# Fitting a nanobody to a head-tail joining protein

Our target is a head-tail joining protein: MNDAFCTVSQYLESATDLGIRIKRYKNLIEAFELKIIDSVGRSGIVEMQMDDGQMRVKSTYRSMKDMQAGLLALEQAHQRCVNRYNGRRTVLRGGNF

Our starting nanobody is: QVQLVESGGGLVQAGGSLRLSCAASGFTLSDFSMNWFRRAPGKEREFVAAILRRFGTTFYTDSVQGRFTISRDHAKNTVSLQMNSLRPEDTAVYYCAAIRRVGTETEDYWGQGTRVTVSA

Computed backbone of the complex, before any changes:
Amino acid sequence: MNDAFCTVSQYLESATDLGIRIKRYKNLIEAFELKIIDSVGRSGIVEMQMDDGQMRVKSTYRSMKDMQAGLLALEQAHQRCVNRYNGRRTVLRGGNF
Amino acid sequence: QVQLVESGGGLVQAGGSLRLSCAASGFTLSDFSMNWFRRAPGKEREFVAAILRRFGTTFYTDSVQGRFTISRDHAKNTVSLQMNSLRPEDTAVYYCAAIRRVGTETEDYWGQGTRVTVSA
Repeated sequence: MNDAFCTVSQYLESATDLGIRIKRYKNLIEAFELKIIDSVGRSGIVEMQMDDGQMRVKSTYRSMKDMQAGLLALEQAHQRCVNRYNGRRTVLRGGNF
Repeated sequence: QVQLVESGGGLVQAGGSLRLSCAASGFTLSDFSMNWFRRAPGKEREFVAAILRRFGTTFYTDSVQGRFTISRDHAKNTVSLQMNSLRPEDTAVYYCAAIRRVGTETEDYWGQGTRVTVSA
């Protein structure tokens, strides 16, 4: 078993371009959602682990409520990245700012 | 007012197929991850399959991977579990569950369950 885990921040920051970062946000969001499903009805410290085949990620929260706040932040950041990516690929008359 | 009703359970021989259905009322499926769990006699409830809200990605527990397929129909507001190549070990009460986040809180809703018995 590979024991090397990185943090959520390290995982996202190591993305070399916007397309990779969007995929990594999706991977994290899915991992968080699955952990929430697995943890329904439980209280206390929550740990999410995820392996995308290249990197292993671990994140720990003091409560499910804190983990869900983290998930909301990931969803918002993912959407901002998607919007930037689509704006770069789409030429729109009238600007993008 | 939120209600989940499972159907499609029954007795089937090993190697057979069964399709479970979960009818949802009082909410729209697009707001929730939709899930199947099961509880075998004398065992704890275990996760079986999920279809996630945001991306519609599906996940399965290892023992059913390749045999079971979860799907949803937004027009009918239903979630289904197609179970193929059934084994006696799949014998359990199957539960449909809808789970979403509201702010920093989790809402979870459960059906009453439908019994699946797989005979050798």

The site is mostly helical. One stretch of the target offers acidic Glu30 and Glu33 beside a hydrophobic patch of Leu34, Ile37 and the loop residue Val40. A second presents Lys65, Gln68, Leu71, Glu75 and His78. We number each chain sequentially, without an antibody numbering scheme.

All structures and binding outcomes here are computed predictions, untested by experiment. We compare each design with the best so far, which we call the template, and every mutation is in the nanobody.

## 1. Arg101→Asn

We begin in CDR3 with Arg101→Asn, and predicted binding is much stronger. Arginine lies against target Gln68 and Leu71 and forms a salt bridge with Glu75. The shorter asparagine concentrates on Gln68, adding a hydrogen bond, while nanobody Arg54 loses its hydrogen bond to target His78. These contacts do not readily explain so large a gain. This design becomes the template.

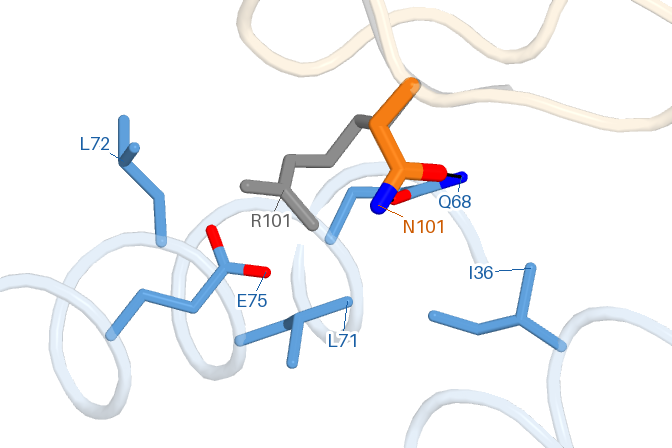
Arg101→Asn, with the old side chain gray, the new one orange, and target residues including Gln68, Leu71 and Glu75 blue. Each close-up shows one of several predicted models, with close polar atoms joined by dashes; the description keeps to bonds found in a majority of the models.

## 2. Asn35→Ser, Arg54→Phe, Ile99→Arg, Asn101→Gln

Combining Asn35→Ser, Arg54→Phe, Ile99→Arg and Asn101→Gln makes predicted binding far weaker. The mutations span all three CDRs, and no reliable pose emerges. In the template, Asn35 and Ile99 both rest on target Ile37, so a charged arginine at 99 may suit that surface poorly, but we cannot single it out.

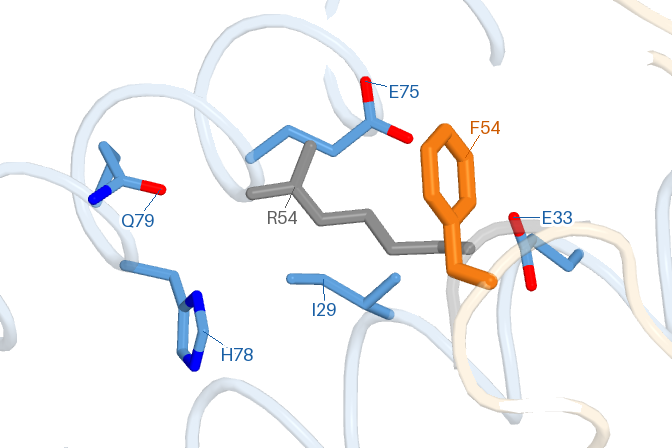
Arg54→Phe, with the variant laid onto the template's pose, near target Ile29, Glu75 and His78.

## 3. Arg53→Gly

With Arg53→Gly in CDR2, predicted binding is weaker. Arginine forms a salt bridge with target Glu75, whereas glycine makes no lasting contact. The missing charge pair is a plausible cause, and glycine may also loosen the loop. We keep Arg53.

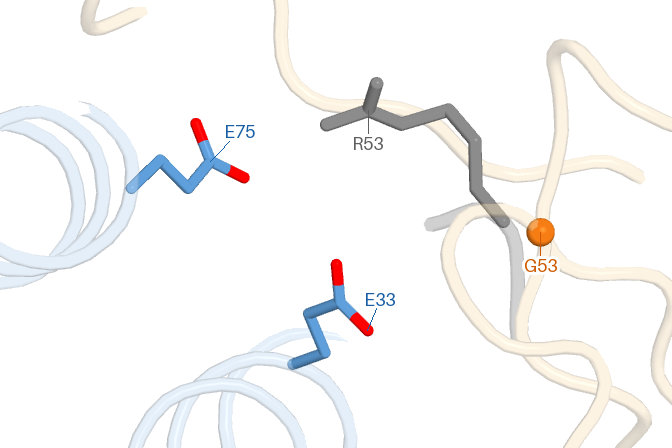
Arg53→Gly beside target Glu33 and Glu75.

## 4. Ile99→Phe

Ile99→Phe, in CDR3, greatly weakens predicted binding. Both side chains sit against target Ile37 and Val40, so the contacts alone give no explanation. Shape may be the issue: a broad, rigid ring need not fit where a branched aliphatic chain does.

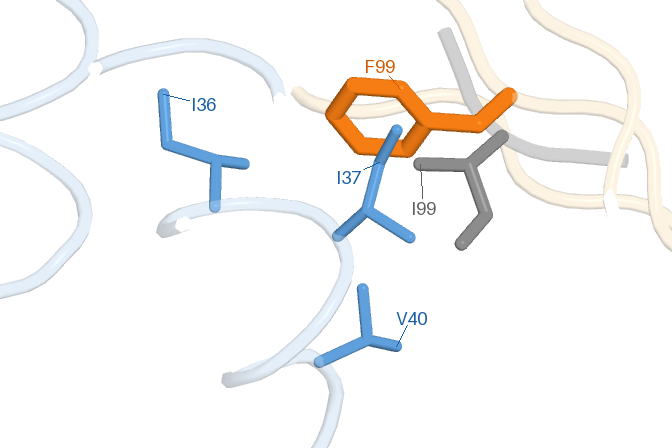
Ile99→Phe with target Ile36, Ile37 and Val40.

## 5. Phe55→Ile

Now we make the opposite swap in CDR2, Phe55→Ile, and predicted binding is much weaker. The template's ring touches target Lys26, Ile29, Glu30 and His78, spanning both stretches of the site. The isoleucine variant cannot be placed with confidence. Probably the smaller side chain cannot cover the same surface, even though it is hydrophobic too.

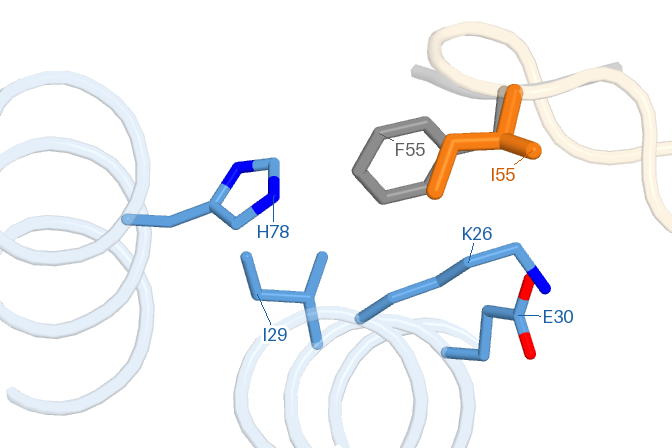
Phe55→Ile among target Lys26, Ile29, Glu30 and His78.

## 6. Leu52→Lys, Arg54→Tyr, Ile99→Val, Asp108→Phe

This design carries Leu52→Lys, Arg54→Tyr, Ile99→Val and Asp108→Phe, and is predicted to bind far more weakly. The pose shifts. In CDR2, Lys52 forms salt bridges with target Glu33 and Glu75, but Tyr54 finds no steady partner. In CDR3, Val99 gives up target Ile37 and Val40, which Phe108 now covers.

Nanobody Trp110 also reaches target Ile37, while Asn35 and Phe47 leave it, and Phe55 loses target Ile29. The new contacts apparently fail to make up for the disturbed arrangement.

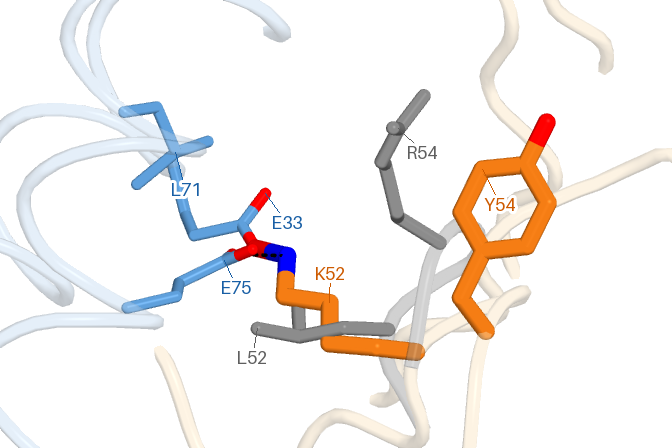
Leu52→Lys and Arg54→Tyr, with the old binder laid onto the new pose, near target Glu33, Leu71 and Glu75.

## 7. Asp31→Glu, Arg54→Ser, Thr58→Ile, Asn101→Arg

Together, Asp31→Glu, Arg54→Ser, Thr58→Ile and Asn101→Arg give stronger predicted binding. Position 31 in CDR1 and position 58 in CDR2 have no steady target contact before or after. Where Arg54 leans on target Ile29 and Glu75, the small Ser54 hydrogen-bonds to target Glu33 through both backbone and side chain.

The returning Arg101 lies along target Gln68, Leu71 and Leu72 and pairs with Glu75, while nanobody Glu105 gains contact with target Lys65. Since removing this arginine helps in the first design, its value may depend on its neighbours, perhaps on whether 54 is also an arginine. No mutation is isolated here, and all four enter the new template.

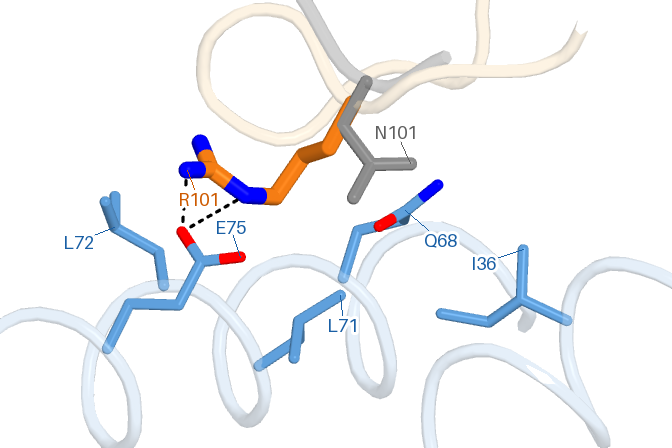
Asn101→Arg with target Gln68, Leu71, Leu72 and Glu75.

## 8. Ala50→Gly, Arg53→Thr, Arg101→Lys, Asp108→Glu

Ala50→Gly, Arg53→Thr, Arg101→Lys and Asp108→Glu leave predicted binding weaker. Gly50 loses a faint touch on target Ile37, and Thr53 trades the salt bridge to target Glu75 for hydrogen bonds to Glu33. Lys101 keeps its pairing with target Glu75 but loses Leu72, and Glu108 stays on target Val40.

A salt bridge also appears between nanobody Glu44 and target Arg42. The result fits a useful role for Arg53, though the other mutations could contribute.

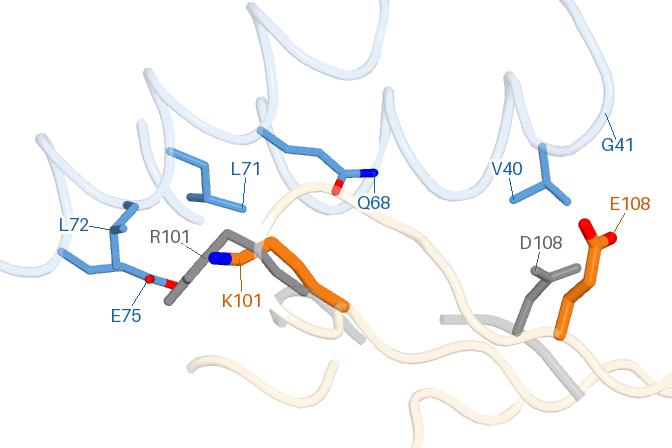
Arg101→Lys and Asp108→Glu with target Val40, Gln68, Leu72 and Glu75.

## 9. Asn35→Ile, Thr57→Gln, Arg101→Asn, Asp108→Trp

When we combine Asn35→Ile, Thr57→Gln, Arg101→Asn and Asp108→Trp, predicted binding weakens sharply. Ile35 stays on target Ile37, Gln57 loses threonine's hydrogen bond to target Glu30, and Asn101 now only grazes the target. Bulky Trp108 covers target Ile37 and Val40, while nanobody Ile99 loses its hold on Val40. Crowding is one possible cause among several.

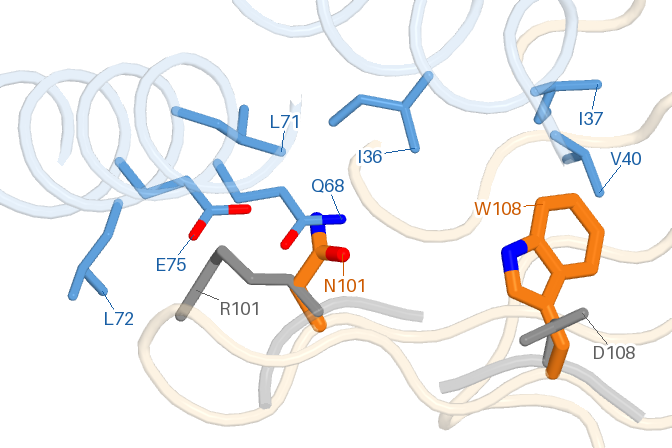
Arg101→Asn and Asp108→Trp with target Ile37, Val40, Gln68 and Glu75.

## 10. Arg101→Ile

Arg101→Ile alone leaves predicted binding about the same. Isoleucine gives up target Glu75 and Leu72, keeps Gln68 and Leu71, and adds Glu33 and Ile36. Elsewhere, nanobody Arg53 gains a backbone hydrogen bond to target Glu33, while nanobody Asn35 and Phe47 lose target Ile37. Gains and losses may cancel, which suggests that the salt bridge from 101 is replaceable. The template keeps arginine.

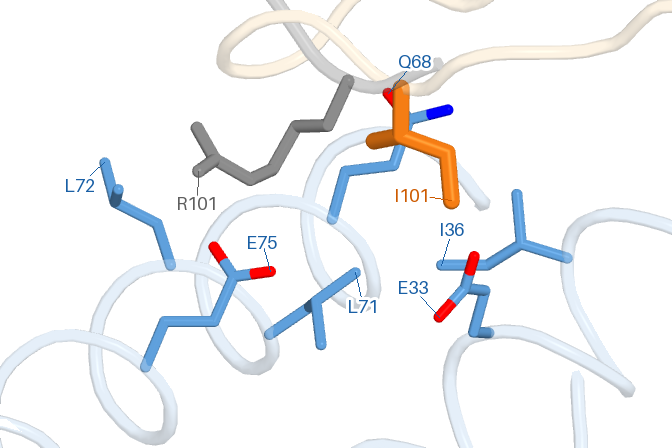
Arg101→Ile among target Glu33, Ile36, Gln68, Leu71 and Glu75.

## 11. Thr57→Glu

Back in CDR2, Thr57→Glu gives weaker predicted binding. Threonine hydrogen-bonds to target Glu30. Glutamate gains a salt bridge to target Lys26, but loses that hydrogen bond and brings its negative charge close to Glu30. The lost bond and the repulsion probably outweigh the new pair.

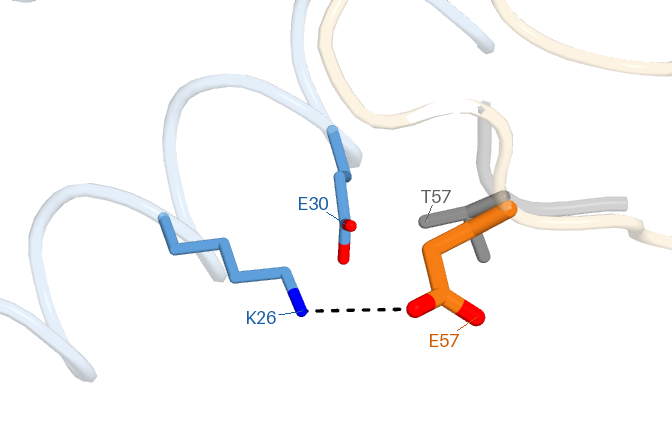
Thr57→Glu beside target Lys26 and Glu30.

## 12. Phe59→Tyr

Phe59→Tyr adds just a hydroxyl to CDR2, and predicted binding is weaker. The ring still rests on target Leu34 and gains a hydrogen bond to Glu30, while nanobody Glu105 loses contact with target Lys65. The contacts offer no clear cause, although stripping water from a hydroxyl can cost more than its new bond returns.

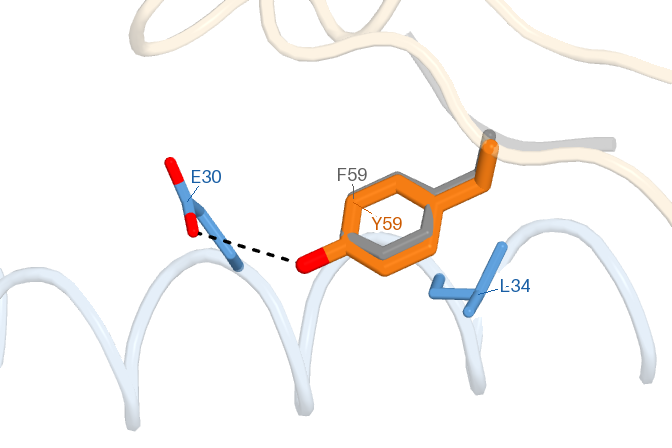
Phe59→Tyr beside target Glu30 and Leu34.

## 13. Ile99→His

With Ile99→His, the nanobody is predicted to bind more weakly. It adopts a different pose, in which histidine touches target Glu33 and Ile37 and no longer reaches Val40. Taken with the phenylalanine result, this suggests that rings fit here less well than isoleucine, whether polar or not.

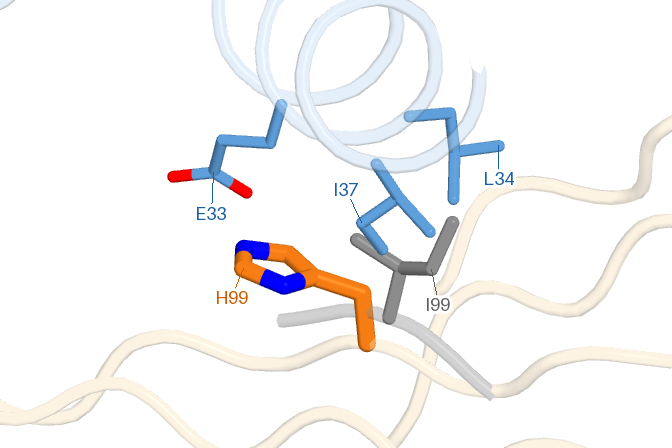
Ile99→His, with the old binder laid onto the new pose, near target Glu33, Leu34 and Ile37.

## 14. Leu52→Lys

On its own, Leu52→Lys makes predicted binding much weaker. Leucine nestles against target Glu30 and Glu33, where a positive charge might look attractive, yet the lysine variant has no dependable pose. Glutamates also offer nonpolar methylene groups, and leucine may fit against these better. The sixth design agrees, since Lys52 forms salt bridges there without rescuing it.

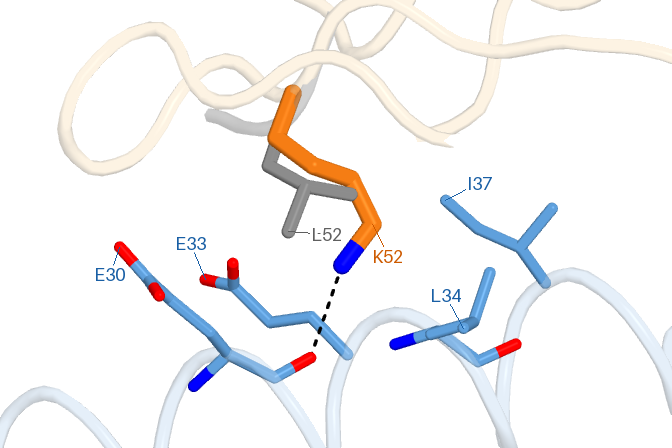
Leu52→Lys with target Glu30, Glu33, Leu34 and Ile37.

## 15. Ser54→Thr

After Ser54→Thr, predicted binding is essentially unchanged. Threonine preserves the backbone and side-chain hydrogen bonds to target Glu33 and adds contact with Ile29, to no evident benefit. Either small hydroxyl residue seems to serve, and the template keeps serine.

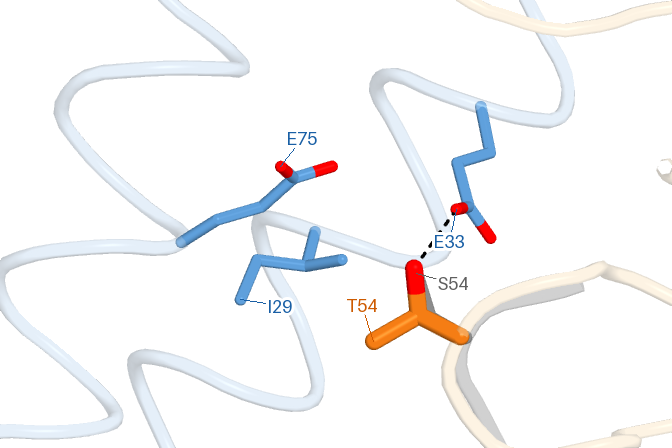
Ser54→Thr near target Ile29, Glu33 and Glu75.

## 16. Ser54→Leu, Phe55→Lys, Phe59→Tyr, Thr106→Ala

Ser54→Leu, Phe55→Lys, Phe59→Tyr and Thr106→Ala together yield far weaker predicted binding. With no trustworthy pose, we reason from the template. The design removes the hydroxyls that bond to target Glu33 and Gln68, along with the ring at 55, and includes a tyrosine that is unfavorable by itself. We cannot apportion the loss among them.

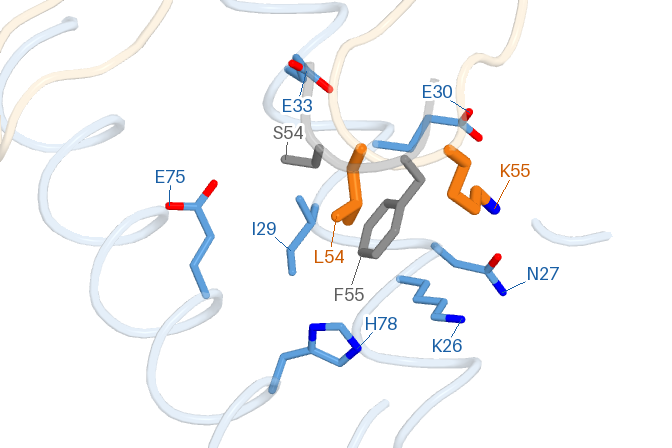
Phe55→Lys and Ser54→Leu with target Lys26, Ile29, Glu30, Glu33 and His78.

## What this target wants from a binder

The best design overall is the seventh: QVQLVESGGGLVQAGGSLRLSCAASGFTLSEFSMNWFRRAPGKEREFVAAILRSFGTIFYTDSVQGRFTISRDHAKNTVSLQMNSLRPEDTAVYYCAAIRRVGTETEDYWGQGTRVTVSA

Its modelled interface is confident, and its predicted binding is much stronger than the start's. Because position 101 returns to arginine, that gain belongs jointly to Asp31→Glu, Arg54→Ser and Thr58→Ile. Of these positions, only 54 steadily touches the target.

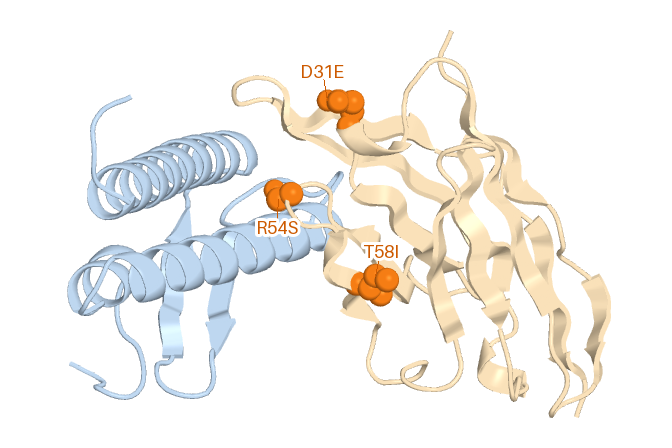
The final complex, with the target pale blue, the nanobody pale orange and the side chains that differ from the start as orange spheres.

The predictions favor close-fitting cover for the target's Leu34, Ile37 and Val40. The nanobody supplies it with Ile99, Phe59 and framework Phe37 and Phe47, joined by Ser33, Asn35 and Asp108. In CDR2, they favor leucine at 52, phenylalanine at 55, arginine at 53 facing target Glu75, and small hydroxyl side chains at 54 and 57 for target Glu33 and Glu30.

CDR3 meets the target around Lys65 and Gln68 through positions 101 and 104 to 106. Position 101 appears to depend on context: asparagine beats arginine in the starting nanobody, while arginine and isoleucine do about equally well in the final one.

The predictions argue against rings at 99, lysine at 52, glutamate at 57, tyrosine at 59, and giving up Arg53 or Phe55. Across this site, they favor preserving the existing fit over adding a salt bridge or hydrogen bond at its expense.